# Reviewing a nanobody against microsporidian transcription elongation factor 1 homolog

The surface covered by this nanobody (VHH) consisted of several strands of the target, a neighboring cysteine-containing loop and a lysine-rich stretch near the N-terminus. The target was the transcription elongation factor 1 homolog from Microsporidia, and the sequence used may represent one domain of it.

Target sequence: MGRKKVRRAKIKKPRTILPLEKRFACPKCNQDSVVQCKVIKHQSKGYAICTVCQAQFRCEANNLTNPIDIYSEWIDECNK

Starting nanobody: QVQLVETGGGLVQAGGSLRLSCVASGGTDSIISVGWFRQAPGKERDFVAGISWSDGSTYYQDSVKGRFTISRDNAKNTVYLQMNSLKPEDTAVYYCKALYIDYYGGGDFAPVWGRGTLVTVSS

Folding the sequences together gives this model.
């Protein structure tokens, strides 16, 4: 449904440098450690975004999808 | 919320230089990337250059490498595009785009665009 599910909850924003446990190389600009991946569960979607060149990839996701799965699909698409 | 204002566009002769500025305001600590895009008449908006907010890494479209330089002034929340050796094919409206984290929208990645600044390069 189109109604926002998390209307009052705010994800805490850290005051210090955000620890990036997994960052990936961008297949478009070839910069290391610049891609971030996110599962948006309420939309059943996965996103991968390069924080330098802003290239992005979107795919279907479910409650079993991990960030690395999204990145792997993007790499597979780029190698076709 | 994040807002972007571009300045520095204008008319310049081929071989000349211009410096564009993109001033960010609002929740600027949520920005993760800023890039410059351009749109020539009748064309799609194309990537020109980008800079990572966290480590300052940069990337350029091939057609502008060696001529354009993107940079950031952390103290002024400003991103610059220094454009040298300008050619008539560089004529376009130049847009600044930021990617930020929308903490109220579940932490999604969100774009914001500036209004654009016109660059005209005459021969």
């Amino acid at each position: 449904m189109g109604r926002k599910k998390v209307r009052r909850a705010k994800i805490k924003k850290p005051r210090t440098i955000l620890p990036l446990e997994k960052r990936f190389a961008c297949p478009k600009c070839n910069q290391d450690s610049v891609v971030q991946c996110k599962v948006i569960k309420h939309q059943s979607k996965g996103y991968a975004i390069c924080t330098v060149c802003q290239a992005q990839f979107r795919c279907e996701a479910n409650n079993l999808t991990n960030p690395i799965d999204i990145y792997s699909e993007w790499i597979d698409e780029c190698n076709k | 919320q994040v807002q972007l204002v571009e300045t520095g566009g204008g008319l310049v002769q081929a071989g000349g230089s211009l410096r564009l500025s993109c001033v960010a305001s609002g929740g600027t600590d949520s920005i993760i990337s800023v890039g410059w895009f351009r749109q020539a008449p009748g064309k799609e908006r194309d990537f020109v250059a980008g800079i990572s907010w966290s480590d300052g890494s940069t990337y350029y479209q091939d057609s502008v490498k060696g001529r354009f330089t993107i940079s950031r002034d952390n103290a002024k929340n400003t991103v610059y595009l220094q454009m040298n050796s300008l050619k008539p094919e560089d004529t376009a409206v130049y847009y600044c785009k930021a990617l930020y984290i929308d903490y109220y929208g579940g932490g999604d990645f969100a774009p914001v665009w500036g209004r654009g600044t016109l660059v005209t390069v005459s021969s």

Residues are numbered sequentially along each chain, not by an antibody convention. Every structure here, and every gain, loss or tie, was calculated rather than measured.

In the starting model, the binder's CDR1 lay against target T51, Q54 and K13, while CDR2 and framework residue F47 met the region around target C53. CDR3 stretched from the strands to target K10 and I11. Each round tested one replacement in the incumbent, the best design up to that point.

## Round 1: L99->R

Replacing L99 in the binder's CDR3 with arginine sent computed binding sharply down. The leucine had rested against target Q54, whereas the variant could not be placed reliably on the target. A long, charged side chain may be costly to enclose against this uncharged strand surface. The starting design remained the incumbent.

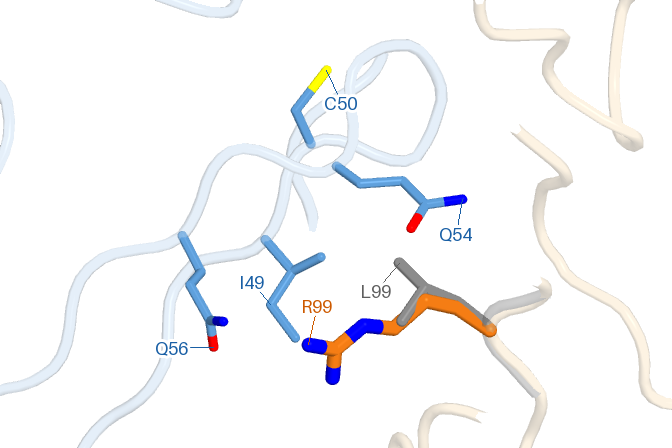
L99->R is overlaid on the earlier pose beside target I49, Q54 and Q56, with the old side chain gray, the new one orange and target residues blue. In every panel, a dashed line is a polar contact in that particular model; the description keeps to bonds found in a majority of the models.

## Round 2: L99->E

With glutamate at the same position, the design came out far behind in the prediction. Leucine's contact with target Q54 again gave way to an uncertain binding arrangement. Since both charges fared badly, the problem was probably burying a charge or losing hydrophobic surface. L99 stayed.

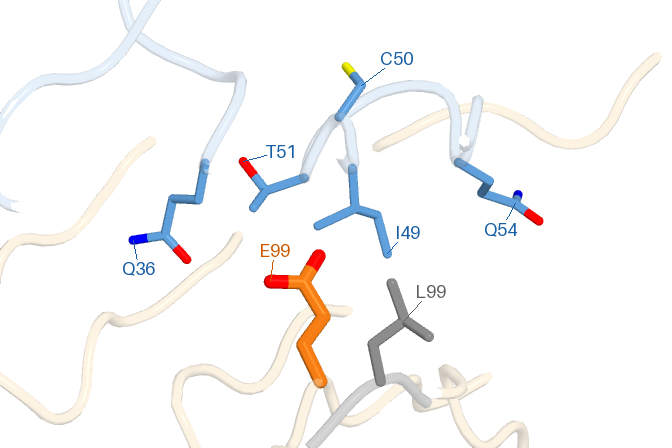
L99->E is shown with target I49, T51 and Q54.

## Round 3: G50->P

Proline in place of CDR2's G50 reduced predicted binding. The glycine had only grazed target V52, and the variant had no dependable pose. Proline restricts the backbone and removes its amide hydrogen, so it may have disturbed the binder's local structure. Glycine was retained.

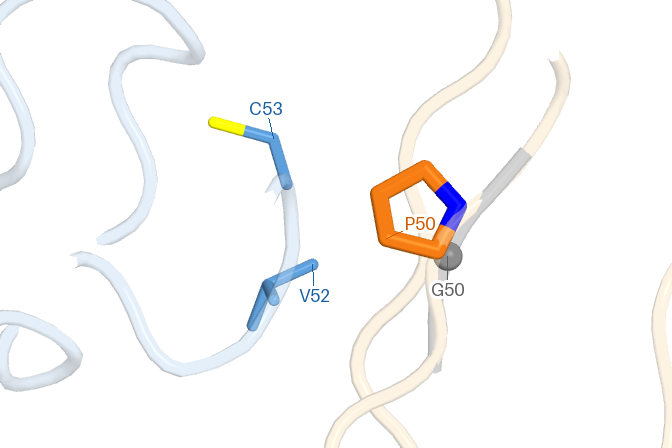
G50->P is superimposed on the earlier pose near target V52 and C53.

## Round 4: G105->R

Predicted binding was essentially unchanged when G105 in CDR3 became arginine. The glycine had no consistent target contact, and the arginine sat near target R3, a like charge. The position apparently had room for a large side chain but offered it no favorable partner. The replacement was not kept.

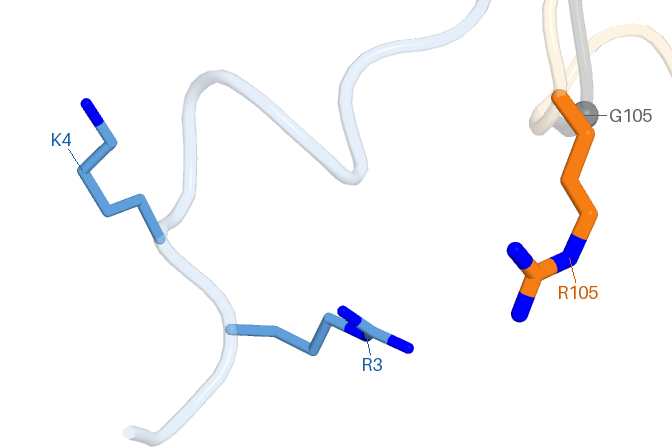
G105->R appears alongside target R3 and K4.

## Round 5: S33->Y

The CDR1 replacement S33->Y was expected to hurt binding severely. Serine had nestled against target T51 and Q54, hydrogen bonding to Q54 and to the backbone of T51. With tyrosine, no convincing complex emerged. Its ring was probably too large for the space and would hold its hydroxyl too far out to reproduce those bonds. S33 stayed.

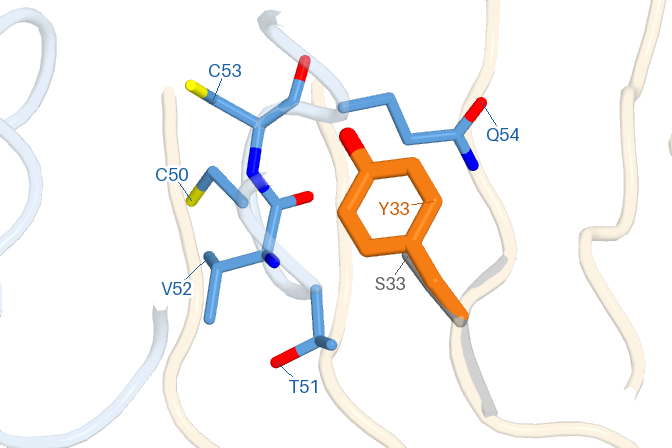
S33->Y is laid onto the earlier pose among target T51, V52, C53 and Q54.

## Round 6: L99->Y

Tyrosine at CDR3 position 99 improved predicted binding. Where leucine had contacted only target Q54, tyrosine lay against both I49 and Q54 and hydrogen bonded to Q56. The ring plausibly covered more of the strands while presenting a neutral polar tip to the glutamine. Elsewhere, binder I32 gained contact with target T16, and binder K97 lost a hydrogen bond to Q54. This variant became the incumbent.

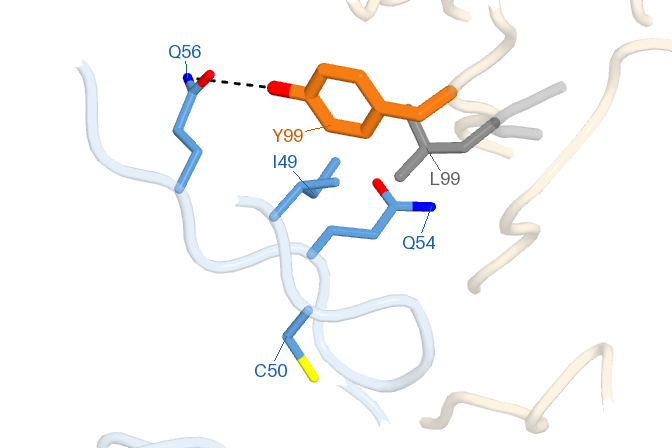
L99->Y is shown against target I49, Q54 and Q56.

## Round 7: Y104->S

Shrinking CDR3's Y104 to serine left computed binding about level. Although Y104 had touched target K10 in the starting model, it had no persistent contact in the incumbent, and neither did serine. The ring seemed to contribute little, but the incumbent kept it.

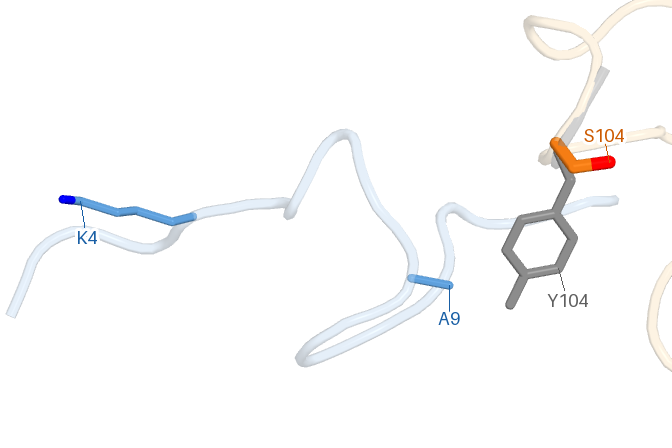
Y104->S is drawn with target K4 and A9.

## Round 8: S52->F

The design with phenylalanine replacing CDR2's S52 was predicted to bind much more weakly. Serine had lightly brushed target T51 and V52, and the variant found no reliable placement. Light contact need not mean spare room: the ring probably crowded the target loop. Serine was retained.

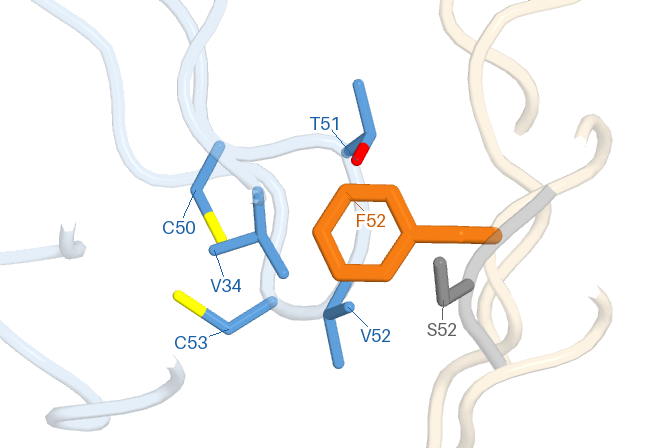
S52->F is overlaid on the earlier pose next to target T51, V52 and C53.

## Round 9: Y99->N

Computed binding went down steeply when the binder's Y99 became asparagine. Tyrosine's contacts with target I49, Q54 and Q56 gave way to a poorly defined complex. Asparagine can hydrogen bond, but it is short and offers little nonpolar surface. Together with the leucine, arginine and glutamate results, this suggested a need for uncharged, largely hydrophobic bulk. Y99 stayed.

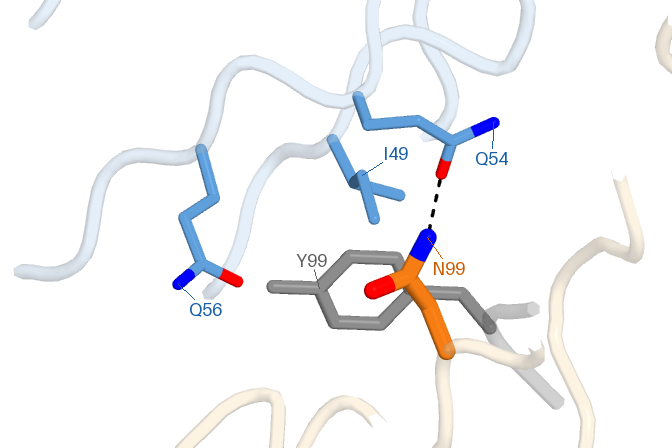
Y99->N is pictured with target I49, Q54 and Q56.

## Round 10: D108->E

Lengthening CDR3's D108 to glutamate put the design ahead in the prediction. Glutamate preserved aspartate's contact with target I40 and added a hydrogen bond to Q43, in a helical segment, while binder I32 lost its contact with target T16. The charge was the same, so the extra reach was the likely benefit. The new incumbent carried Y99 and E108.

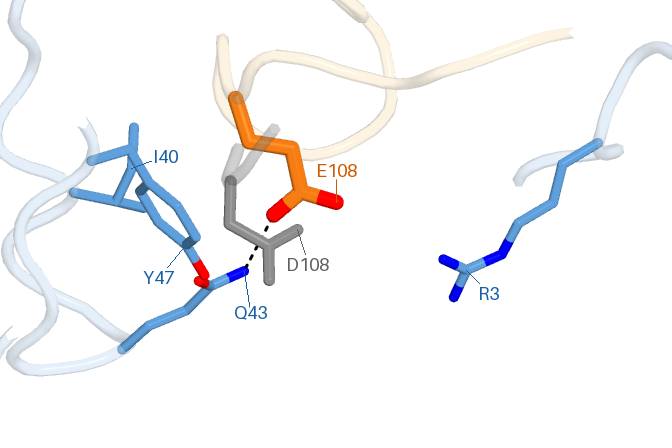
D108->E is shown near target I40, Q43 and Y47.

## Round 11: F109->I

Isoleucine in place of CDR3's F109 greatly reduced predicted binding. Phenylalanine had spread across target Q36, C37, K38, Y47 and I49, but the variant could not be positioned with confidence. Hydrophobicity alone appeared insufficient, perhaps because a short, branched side chain cannot cover these strands as a flat ring does. The incumbent stood.

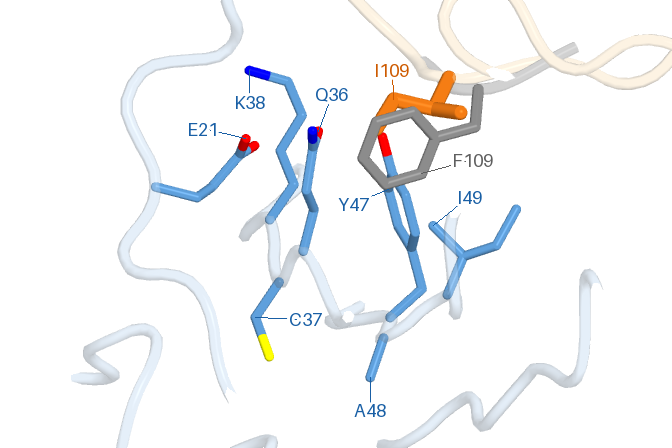
F109->I is displayed with target Q36, K38, Y47 and I49.

## Round 12: G35->N

The prediction placed G35->N, in CDR1, far behind the incumbent. Glycine had made only marginal contact with target Q54, and asparagine left the pose unresolved. The added side chain may have crowded Q54 or the binder's own nearby residues, though the contacts could not distinguish these possibilities. G35 stayed.

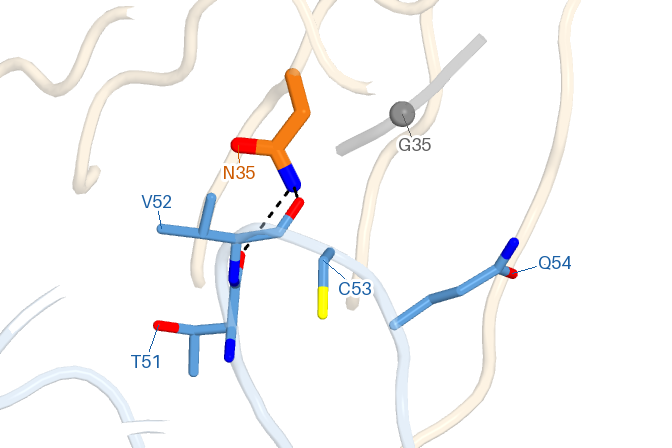
G35->N is seen beside target V52, C53 and Q54.

## Round 13: S33->L

With leucine replacing S33 in CDR1, the design was predicted to bind far more weakly. Serine had hydrogen bonded to target Q54 and the T51 backbone. Leucine's side chain can do neither, and no trustworthy pose resulted. Like tyrosine, it was also larger, so the site probably called for a small hydrogen-bonding residue. Serine was kept.

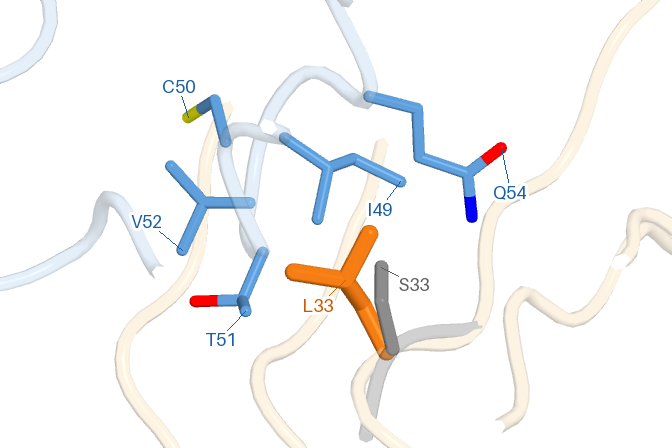
L33, from S33->L, is superimposed on the earlier pose near target T51, V52 and Q54.

## Round 14: D29->M

Swapping CDR1's D29 for methionine made no appreciable difference to computed binding. The salt bridge to target K13 disappeared, and methionine found no lasting contact. Binder Y103 also lost touch with K13, while the backbone of binder G105 gained a hydrogen bond to target Q43. The salt bridge was either worth little or offset by that gain. The incumbent retained D29.

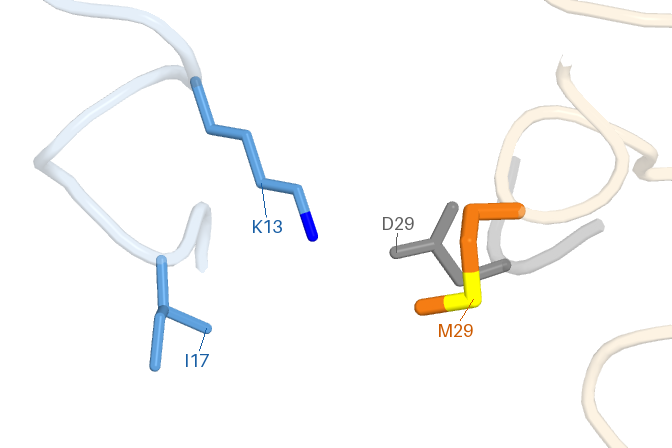
D29->M is drawn with target K13 and I17.

## Round 15: F109->Y

Computed binding went up when CDR3's F109 became tyrosine. The ring still lay against target K38, Y47 and I49, but traded Q36 and C37 for A48. The backbone of binder G105 also gained a hydrogen bond to target Q43. No hydrogen bond appeared for the new hydroxyl, so the benefit may have come from a reseating of the ring and loop. Y109 joined Y99 and E108 in the incumbent.

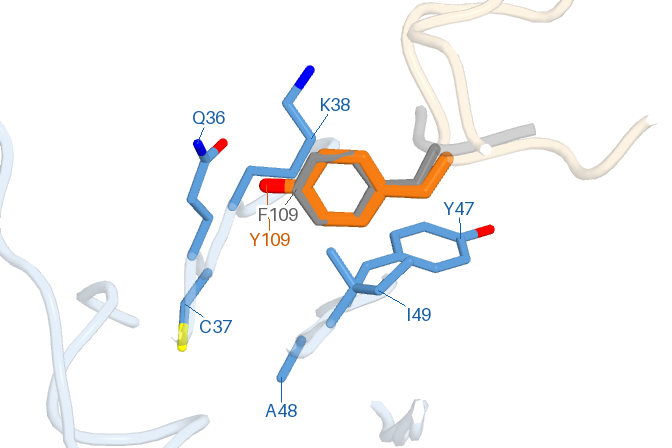
F109->Y is shown against target K38, Y47, A48 and I49.

## Round 16: W53->R

Arginine in place of CDR2's W53 was expected to hurt binding badly. Neither residue made a sustained target contact. Binder I32 gained contact with target T51 and binder D29 lost its salt bridge to K13, but losing that bridge had been tolerated in round 14. The contacts therefore did not explain the drop, although tryptophan may have supported the loop's shape. W53 stayed.

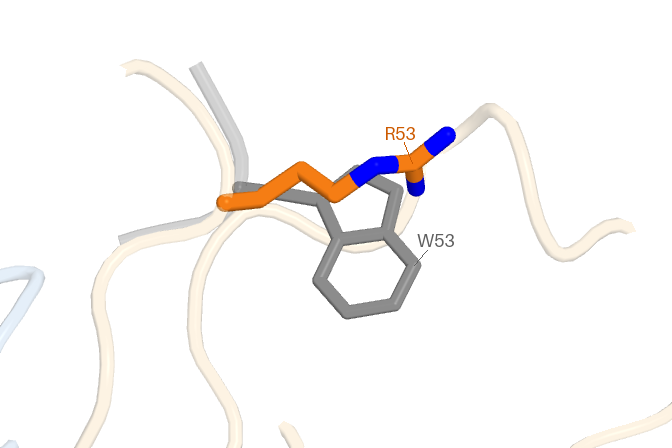
W53->R is shown with no target residue close enough to be drawn.

## The resulting design and what the target wants

The best design combined L99->Y, D108->E and F109->Y, all in CDR3. It came out far ahead of the start in the prediction, with moderate confidence in the modelled interface.

Final nanobody: QVQLVETGGGLVQAGGSLRLSCVASGGTDSIISVGWFRQAPGKERDFVAGISWSDGSTYYQDSVKGRFTISRDNAKNTVYLQMNSLKPEDTAVYYCKAYYIDYYGGGEYAPVWGRGTLVTVSS

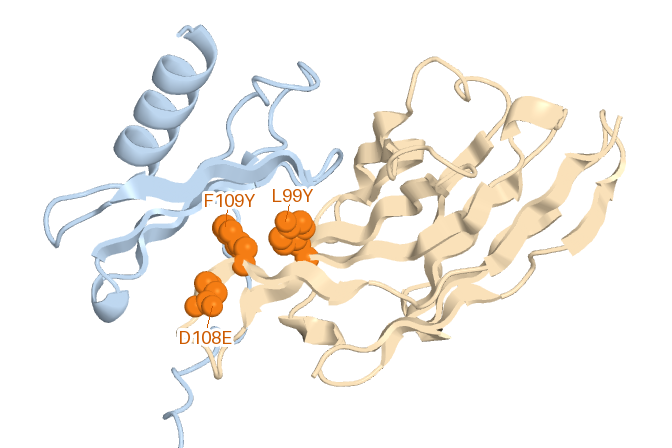
The whole final complex shows the target in pale blue and the binder in pale orange, with side chains that differ from the start as orange spheres.

The predictions favored aromatic coverage of the target's strands, with binder Y99 against I49, Q54 and Q56, and binder Y109 against K38, Y47, A48 and I49. They also favored glutamate over aspartate at binder position 108, although its partners varied: it reached target I40 and Q43 when introduced but lay against Y47 in the final model.

Around the target's T51 to Q54 segment, the predictions favored keeping the binder's small residues: S33 for its hydrogen bonds, S52, which hydrogen bonded to T51 in the final model, and G35 and G50. Untested contacts completed the interface, including binder F47 and Y59 against target V52 and C53, binder S54 and D55 with target R23, and binder Y103 along the lysine-rich stretch.

Binder positions 29, 104 and 105 each tolerated the replacement tried, without predicted gain. The changes to avoid, according to the predictions, were charged or short polar residues at 99, loss of the ring at 109, bulk at 33, 35 or 52, proline at 50, and arginine in place of W53.